Engineer: The target is a STAS/SEC14 domain-containing protein from Aequorivita, possibly a single domain of it: MEPNNIKLSFGTARIYGNIVEIIIDEGTVFHQGSLKELFNLFDTHFPDENFGYISNRLNDYSIDLSPALYQSFHKNLTAVAALCYSEISYKNAMFEKAFYKHKPFDAFKDYDQAIKWIKTYL

The starting binder is a nanobody: QVQLVESGGGLVQPGGRLRLSCAASGFTSSIWLMQWYRQSPGTERELVAAILIGVDLTDYGDSVKGRFTISRDNAKTTVYLEMNSLKPEDTATYYCSARSSRKVYWGRGTQVTVSS

What does the site look like?

Analyst: A target loop running from Arg57 to Ser66 lies beside helical surfaces bearing Pro67, Tyr70, Gln71, Asn92, Phe95 and Phe99, with Glu26 on another loop. All three nanobody CDRs make contact. Numbering is sequential along each chain and follows no antibody scheme. Every structure and binding effect here is a model prediction, not an experimental finding.

Engineer: Each candidate is one substitution in the template, our best binder so far. Is binding preserved with leucine 57 to glycine, in CDR2?

Analyst: No, predicted binding is reduced. Leu57 rests against the target's Pro67, Tyr70, Gln71 and Phe99, whereas glycine only grazes Phe95 and Phe99. Removing the side chain probably leaves this largely hydrophobic patch uncovered.

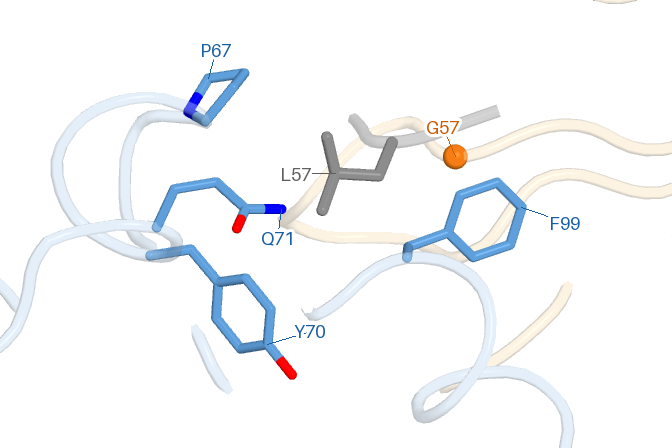
Leucine 57 to glycine, with the old side chain in gray, the new residue in orange, and target Pro67, Tyr70, Gln71 and Phe99 in blue. Each close-up shows one of several predicted models, with close polar atoms joined by dashes; the discussion ignores those that don't recur across predictions.

Engineer: Is serine 101 to asparagine, in CDR3, bad news for binding?

Analyst: Neither good nor bad, by prediction. Serine hydrogen-bonds to target Asp60. Asparagine bonds to the backbone of target Asn59 instead, while its own backbone engages Asp60 and Ser86. One polar arrangement seems as good as the other, and the template stays.

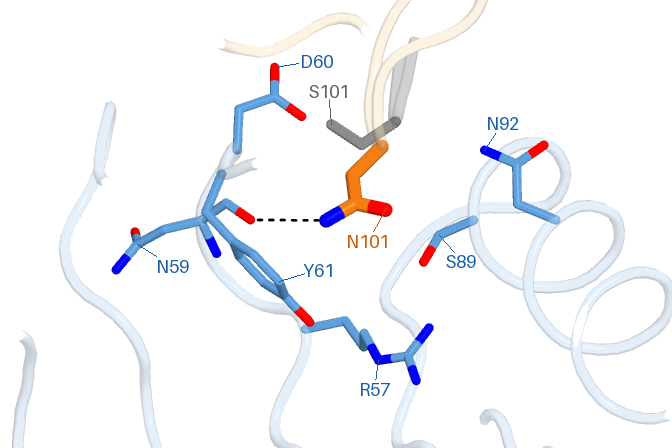
Serine 101 to asparagine, with target Asn59, Asp60 and Tyr61.

Engineer: Would you expect leucine 33 to arginine, in CDR1, to destabilise the complex?

Analyst: Yes, the predicted destabilisation is severe. Leu33 lies against target Phe95, and with arginine no reliable binding arrangement emerges. A plausible cause is a positive charge forced onto a hydrophobic contact, near target Lys91.

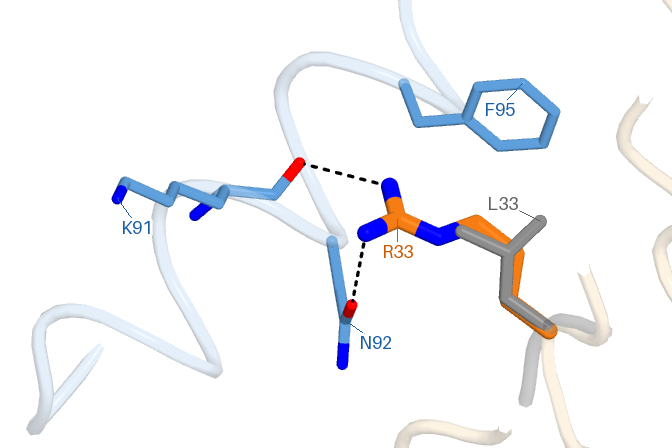
Leucine 33 to arginine, with target Lys91, Asn92 and Phe95.

Engineer: Would you keep or drop leucine 57 to tyrosine?

Analyst: Drop it; predicted binding suffers badly. The complex becomes too uncertain to describe new contacts. Leucine's place between target Pro67, Tyr70, Gln71 and Phe99 may not accommodate a ring tipped with a hydroxyl.

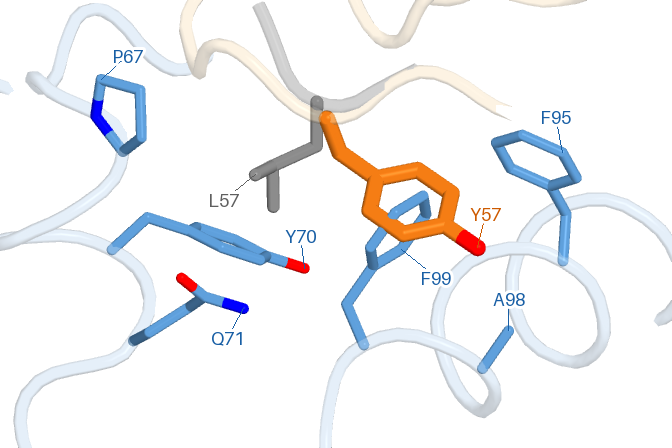
Leucine 57 to tyrosine, laid onto the template's pose, with target Pro67, Tyr70, Gln71 and Phe99.

Engineer: Does binding hold with leucine 57 to phenylalanine?

Analyst: No, it is predicted to weaken, though less than with tyrosine. Phenylalanine touches the same target residues as leucine, and the binder even gains contacts with target Asp60. The contacts don't explain the loss; perhaps a flat ring fits less well than a branched chain.

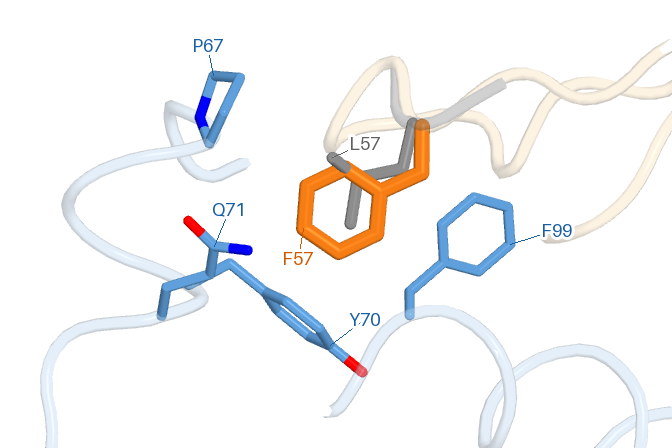
Leucine 57 to phenylalanine, with target Pro67, Tyr70, Gln71 and Phe99.

Engineer: Is glycine 54 to leucine, in CDR2, bad news?

Analyst: Yes, the prediction is weaker binding. Gly54 forms a backbone-to-backbone hydrogen bond with target Leu65. Leucine leans on target Ile63 and Asp64 but loses that bond, suggesting that a side chain interferes with the close approach of the two backbones.

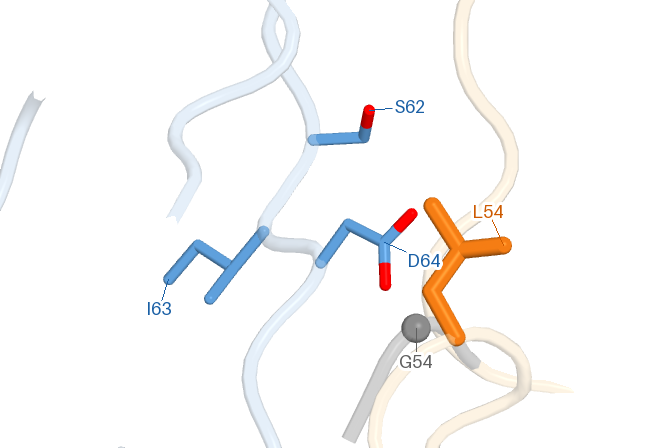
Glycine 54 to leucine, with target Ser62, Ile63 and Asp64.

Engineer: Would glycine 54 to tyrosine destabilise the complex?

Analyst: Yes, heavily, according to the model. The ring settles against target Ser62 and Ile63, and the bond to Leu65 disappears again. The extra bulk probably makes this spot still harder to fit.

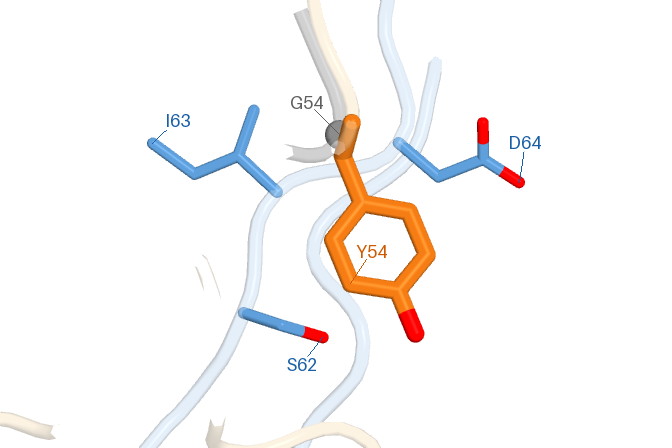
Glycine 54 to tyrosine, with target Ser62, Ile63 and Asp64.

Engineer: Keep or drop serine 29 to threonine, in CDR1?

Analyst: Either way; predicted binding hardly shifts. Serine only brushes target Asp60, and threonine has no consistent partner, so little seems to be at stake. The template keeps serine.

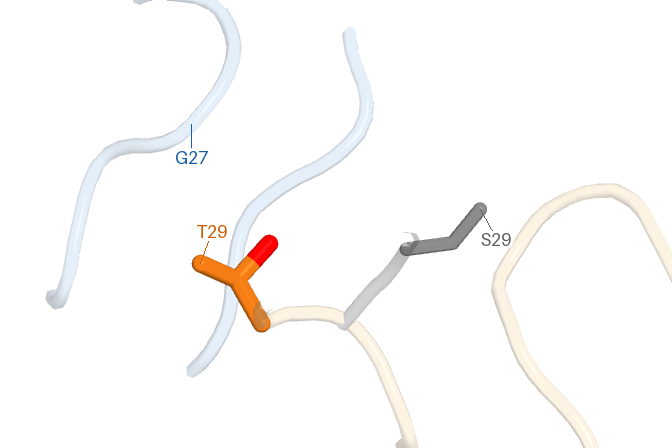
Serine 29 to threonine, with the old binder laid onto the new pose and target Gly27 drawn.

Engineer: Is binding preserved with aspartate 56 to proline, in CDR2?

Analyst: Preserved and improved, by prediction, so this becomes the template. Aspartate scarcely reaches target Pro67, while proline nestles against it. The binder's neighbouring Val55 also moves its contact from target Ile63 to Pro67. A nonpolar ring likely suits that surface better than a charge, and proline may also steady the loop.

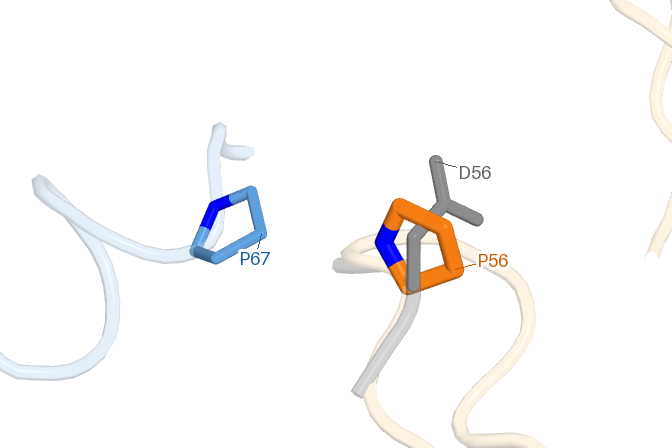
Aspartate 56 to proline, with target Pro67.

Engineer: With Pro56 in place, is leucine 57 to proline bad news?

Analyst: Yes, binding is expected to fall. Leucine's broad contact shrinks to a graze of target Phe99, and the binder shifts. It finds some new contacts, but its Gly54 loses target Leu65 and its Arg102 loses a salt bridge to target Glu26. Proline probably lacks the reach needed here and may distort the loop.

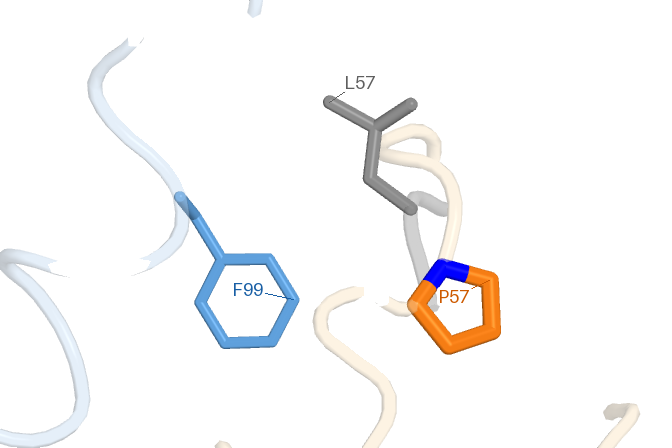
Leucine 57 to proline, with the old binder laid onto the new pose and target Phe99 drawn.

Engineer: Would you expect glycine 54 to glutamate to destabilise the complex?

Analyst: Yes, it is likely destabilised. Glutamate makes only glancing contact with target Ile63 and Leu65, without the backbone bond. The binder's Lys76 also loses its salt bridge to target Asp64. Aliphatic, aromatic and acidic replacements all break the bond to Leu65, which points to having a side chain at all as the problem.

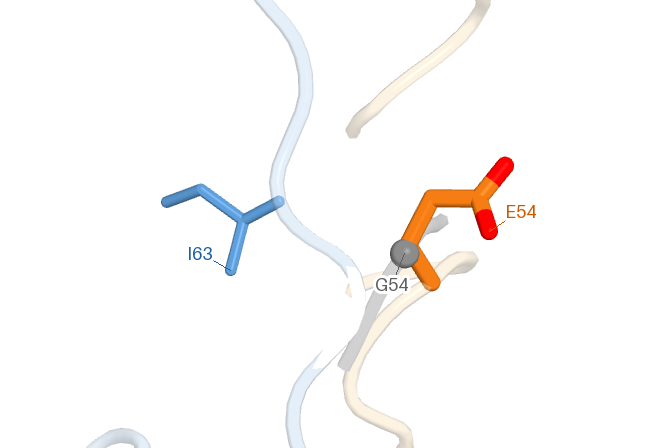
Glycine 54 to glutamate, with target Ile63.

Engineer: Would you keep leucine 52 to serine, in CDR2?

Analyst: Drop it; predicted binding falls sharply. Leu52 presses against target Tyr70, while serine makes no lasting contact. A small polar group presumably leaves a gap beside that ring, and the new contacts of binder Val55 with target Ile63 and Leu65 don't compensate.

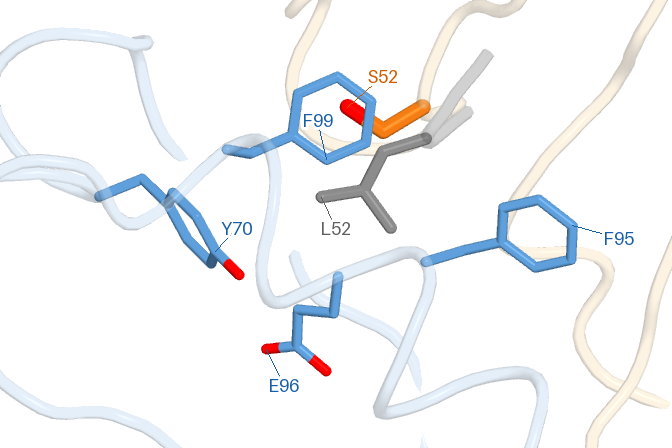
Leucine 52 to serine, with target Tyr70, Phe95, Glu96 and Phe99.

Engineer: On the Pro56 template, is binding preserved with serine 101 to asparagine?

Analyst: Yes, essentially preserved in the model. Both residues make backbone bonds to target Asp60 and Ser86, and the side chain again trades Asp60 for the Asn59 backbone. The exchange looks even, so the template is unchanged.

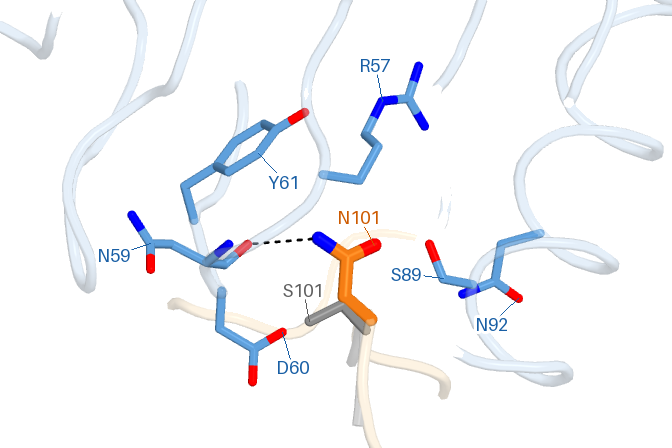
Serine 101 to asparagine on the Pro56 template, with target Asn59, Asp60 and Tyr61.

Engineer: Is serine 101 to isoleucine bad news?

Analyst: No, it's very good news: predicted binding improves greatly, and this is the new template. Isoleucine gives up serine's side-chain hydrogen bond but fits against target Arg57, Asp60 and Tyr61, while its backbone bonds to Asp60, Ser89 and Asn92. The binder's Arg102 gains contacts with target Asn59 and Asp60, and its framework Leu47 meets target Phe95. I infer that this polar-looking spot has room for a hydrophobic side chain, which neither serine nor asparagine supplies.

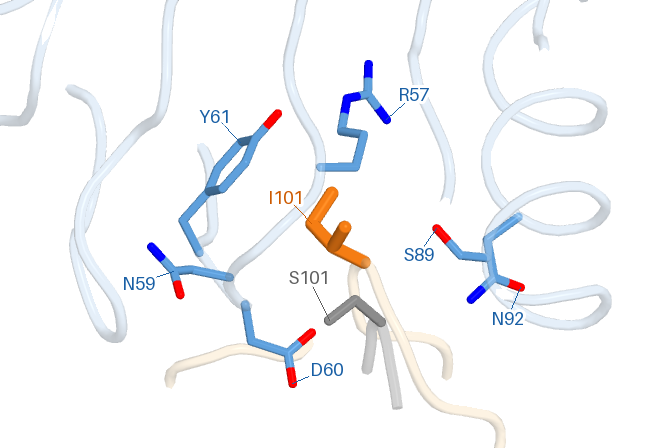
Serine 101 to isoleucine, with target Arg57, Asp60, Tyr61, Ser89 and Asn92.

Engineer: With Pro56 and Ile101 carried forward, would arginine 102 to alanine, in CDR3, destabilise the complex?

Analyst: Yes, it is predicted to be less stable. Arginine forms salt bridges with target Glu26 and Asp60 and lies along Asn59. Alanine still touches Asp60 and keeps the backbone bond to it, so the loss probably reflects the missing charge and reach.

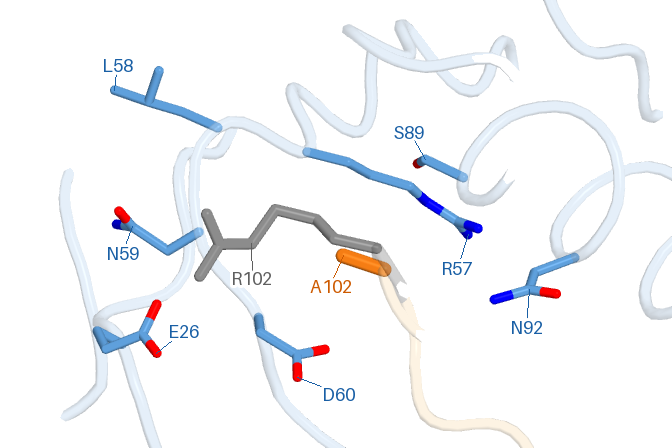
Arginine 102 to alanine, with target Glu26, Asn59 and Asp60.

Engineer: On this template, keep or drop leucine 57 to phenylalanine?

Analyst: Drop it; predicted binding suffers again. The ring retains target Pro67, Tyr70, Gln71 and Phe99, though binder Leu47 comes away from target Phe95. The local contacts still offer no explanation, but the repeat suggests a preference for leucine's shape.

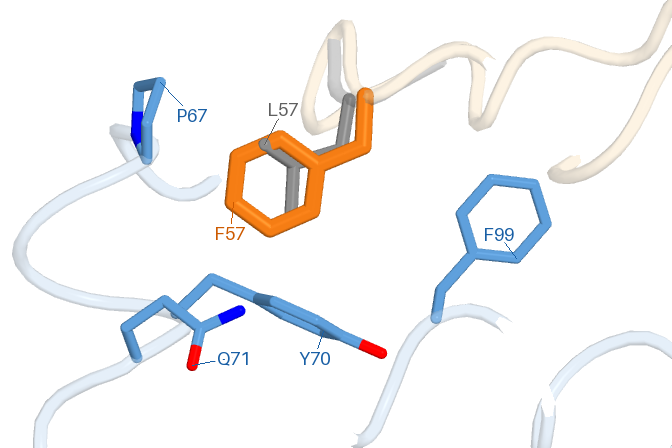
Leucine 57 to phenylalanine on the Pro56 and Ile101 template, with target Pro67, Tyr70, Gln71 and Phe99.

Engineer: Is binding preserved with leucine 52 to phenylalanine?

Analyst: No, it's reduced in the prediction. Both side chains touch target Tyr70 and Phe99. However, binder Leu57 loses target Gln71, binder Leu47 loses target Phe95, and binder Arg99 comes close to the like-charged target Lys91. The ring may nudge the interface out of place, so this position seems to need a medium-sized hydrophobic residue.

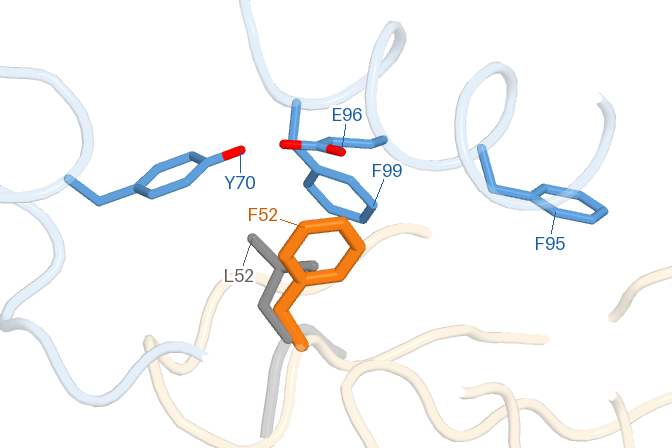
Leucine 52 to phenylalanine, with target Tyr70, Phe95, Glu96 and Phe99.

Engineer: Is threonine 58 to asparagine, in CDR2, bad news?

Analyst: No, it is predicted to be neutral. Either residue only skims target Phe99, so the position likely contributes little. The template keeps threonine.

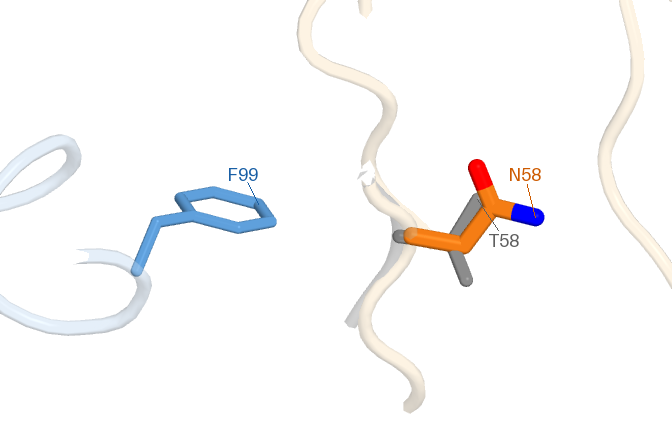
Threonine 58 to asparagine, with target Phe99.

Engineer: Would you expect valine 55 to isoleucine, in CDR2, to destabilise the complex?

Analyst: No, stability likely stays about the same. Isoleucine keeps valine's contacts with target Pro67 and Tyr70 and also reaches Ile63. There appears to be room for the extra carbon but little reward, and valine stays.

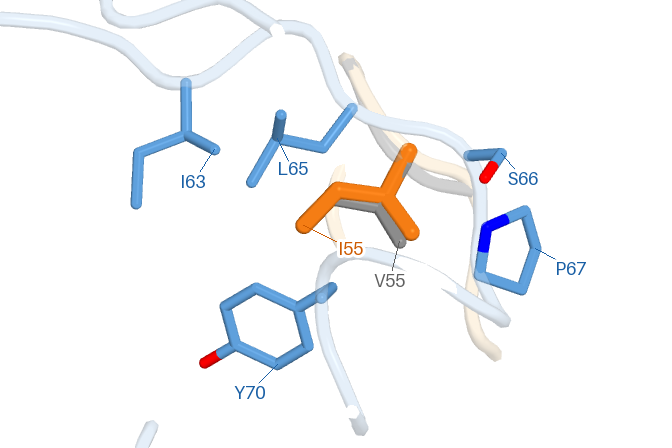
Valine 55 to isoleucine, with target Ile63, Pro67 and Tyr70.

Engineer: Which design comes out best overall?

Analyst: The one combining aspartate 56 to proline with serine 101 to isoleucine. Its interface is modelled with confidence, and its predicted binding is far better than the starting nanobody's: QVQLVESGGGLVQPGGRLRLSCAASGFTSSIWLMQWYRQSPGTERELVAAILIGVPLTDYGDSVKGRFTISRDNAKTTVYLEMNSLKPEDTATYYCSARSIRKVYWGRGTQVTVSS

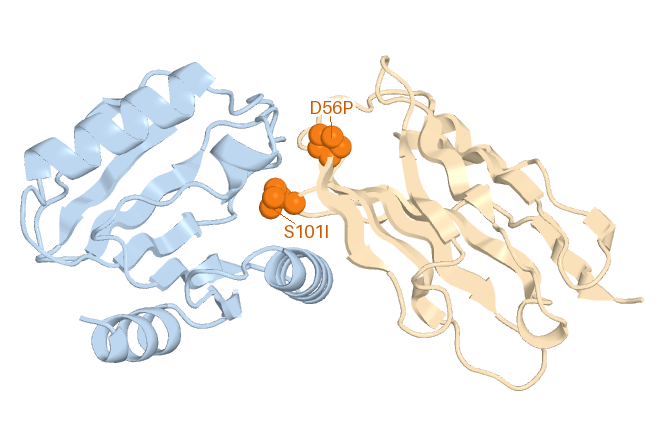
The whole final complex, with the target in pale blue, the binder in pale orange, and side chains that differ from the start as orange spheres.

Engineer: So what does this target want from a binder?

Analyst: The predictions favor well-fitted aliphatic side chains on its helical face: binder Leu33 on target Phe95, Leu52 on Tyr70 and Phe99, and Leu57 among Pro67, Tyr70, Gln71 and Phe99. They also favor proline over aspartate at binder position 56, beside target Pro67, and glycine at 54 for the backbone bond to target Leu65.

In CDR3, they favor hydrophobic Ile101 against target Arg57, Asp60 and Tyr61, followed by positively charged Arg102 to pair with target Glu26 and Asp60. Binder positions 29, 55 and 58 tolerate the conservative substitutions tried, without gain.

They argue against arginine at binder position 33, side chains at 54, aromatic rings or short residues at 52 and 57, and removing the long, charged side chain at 102.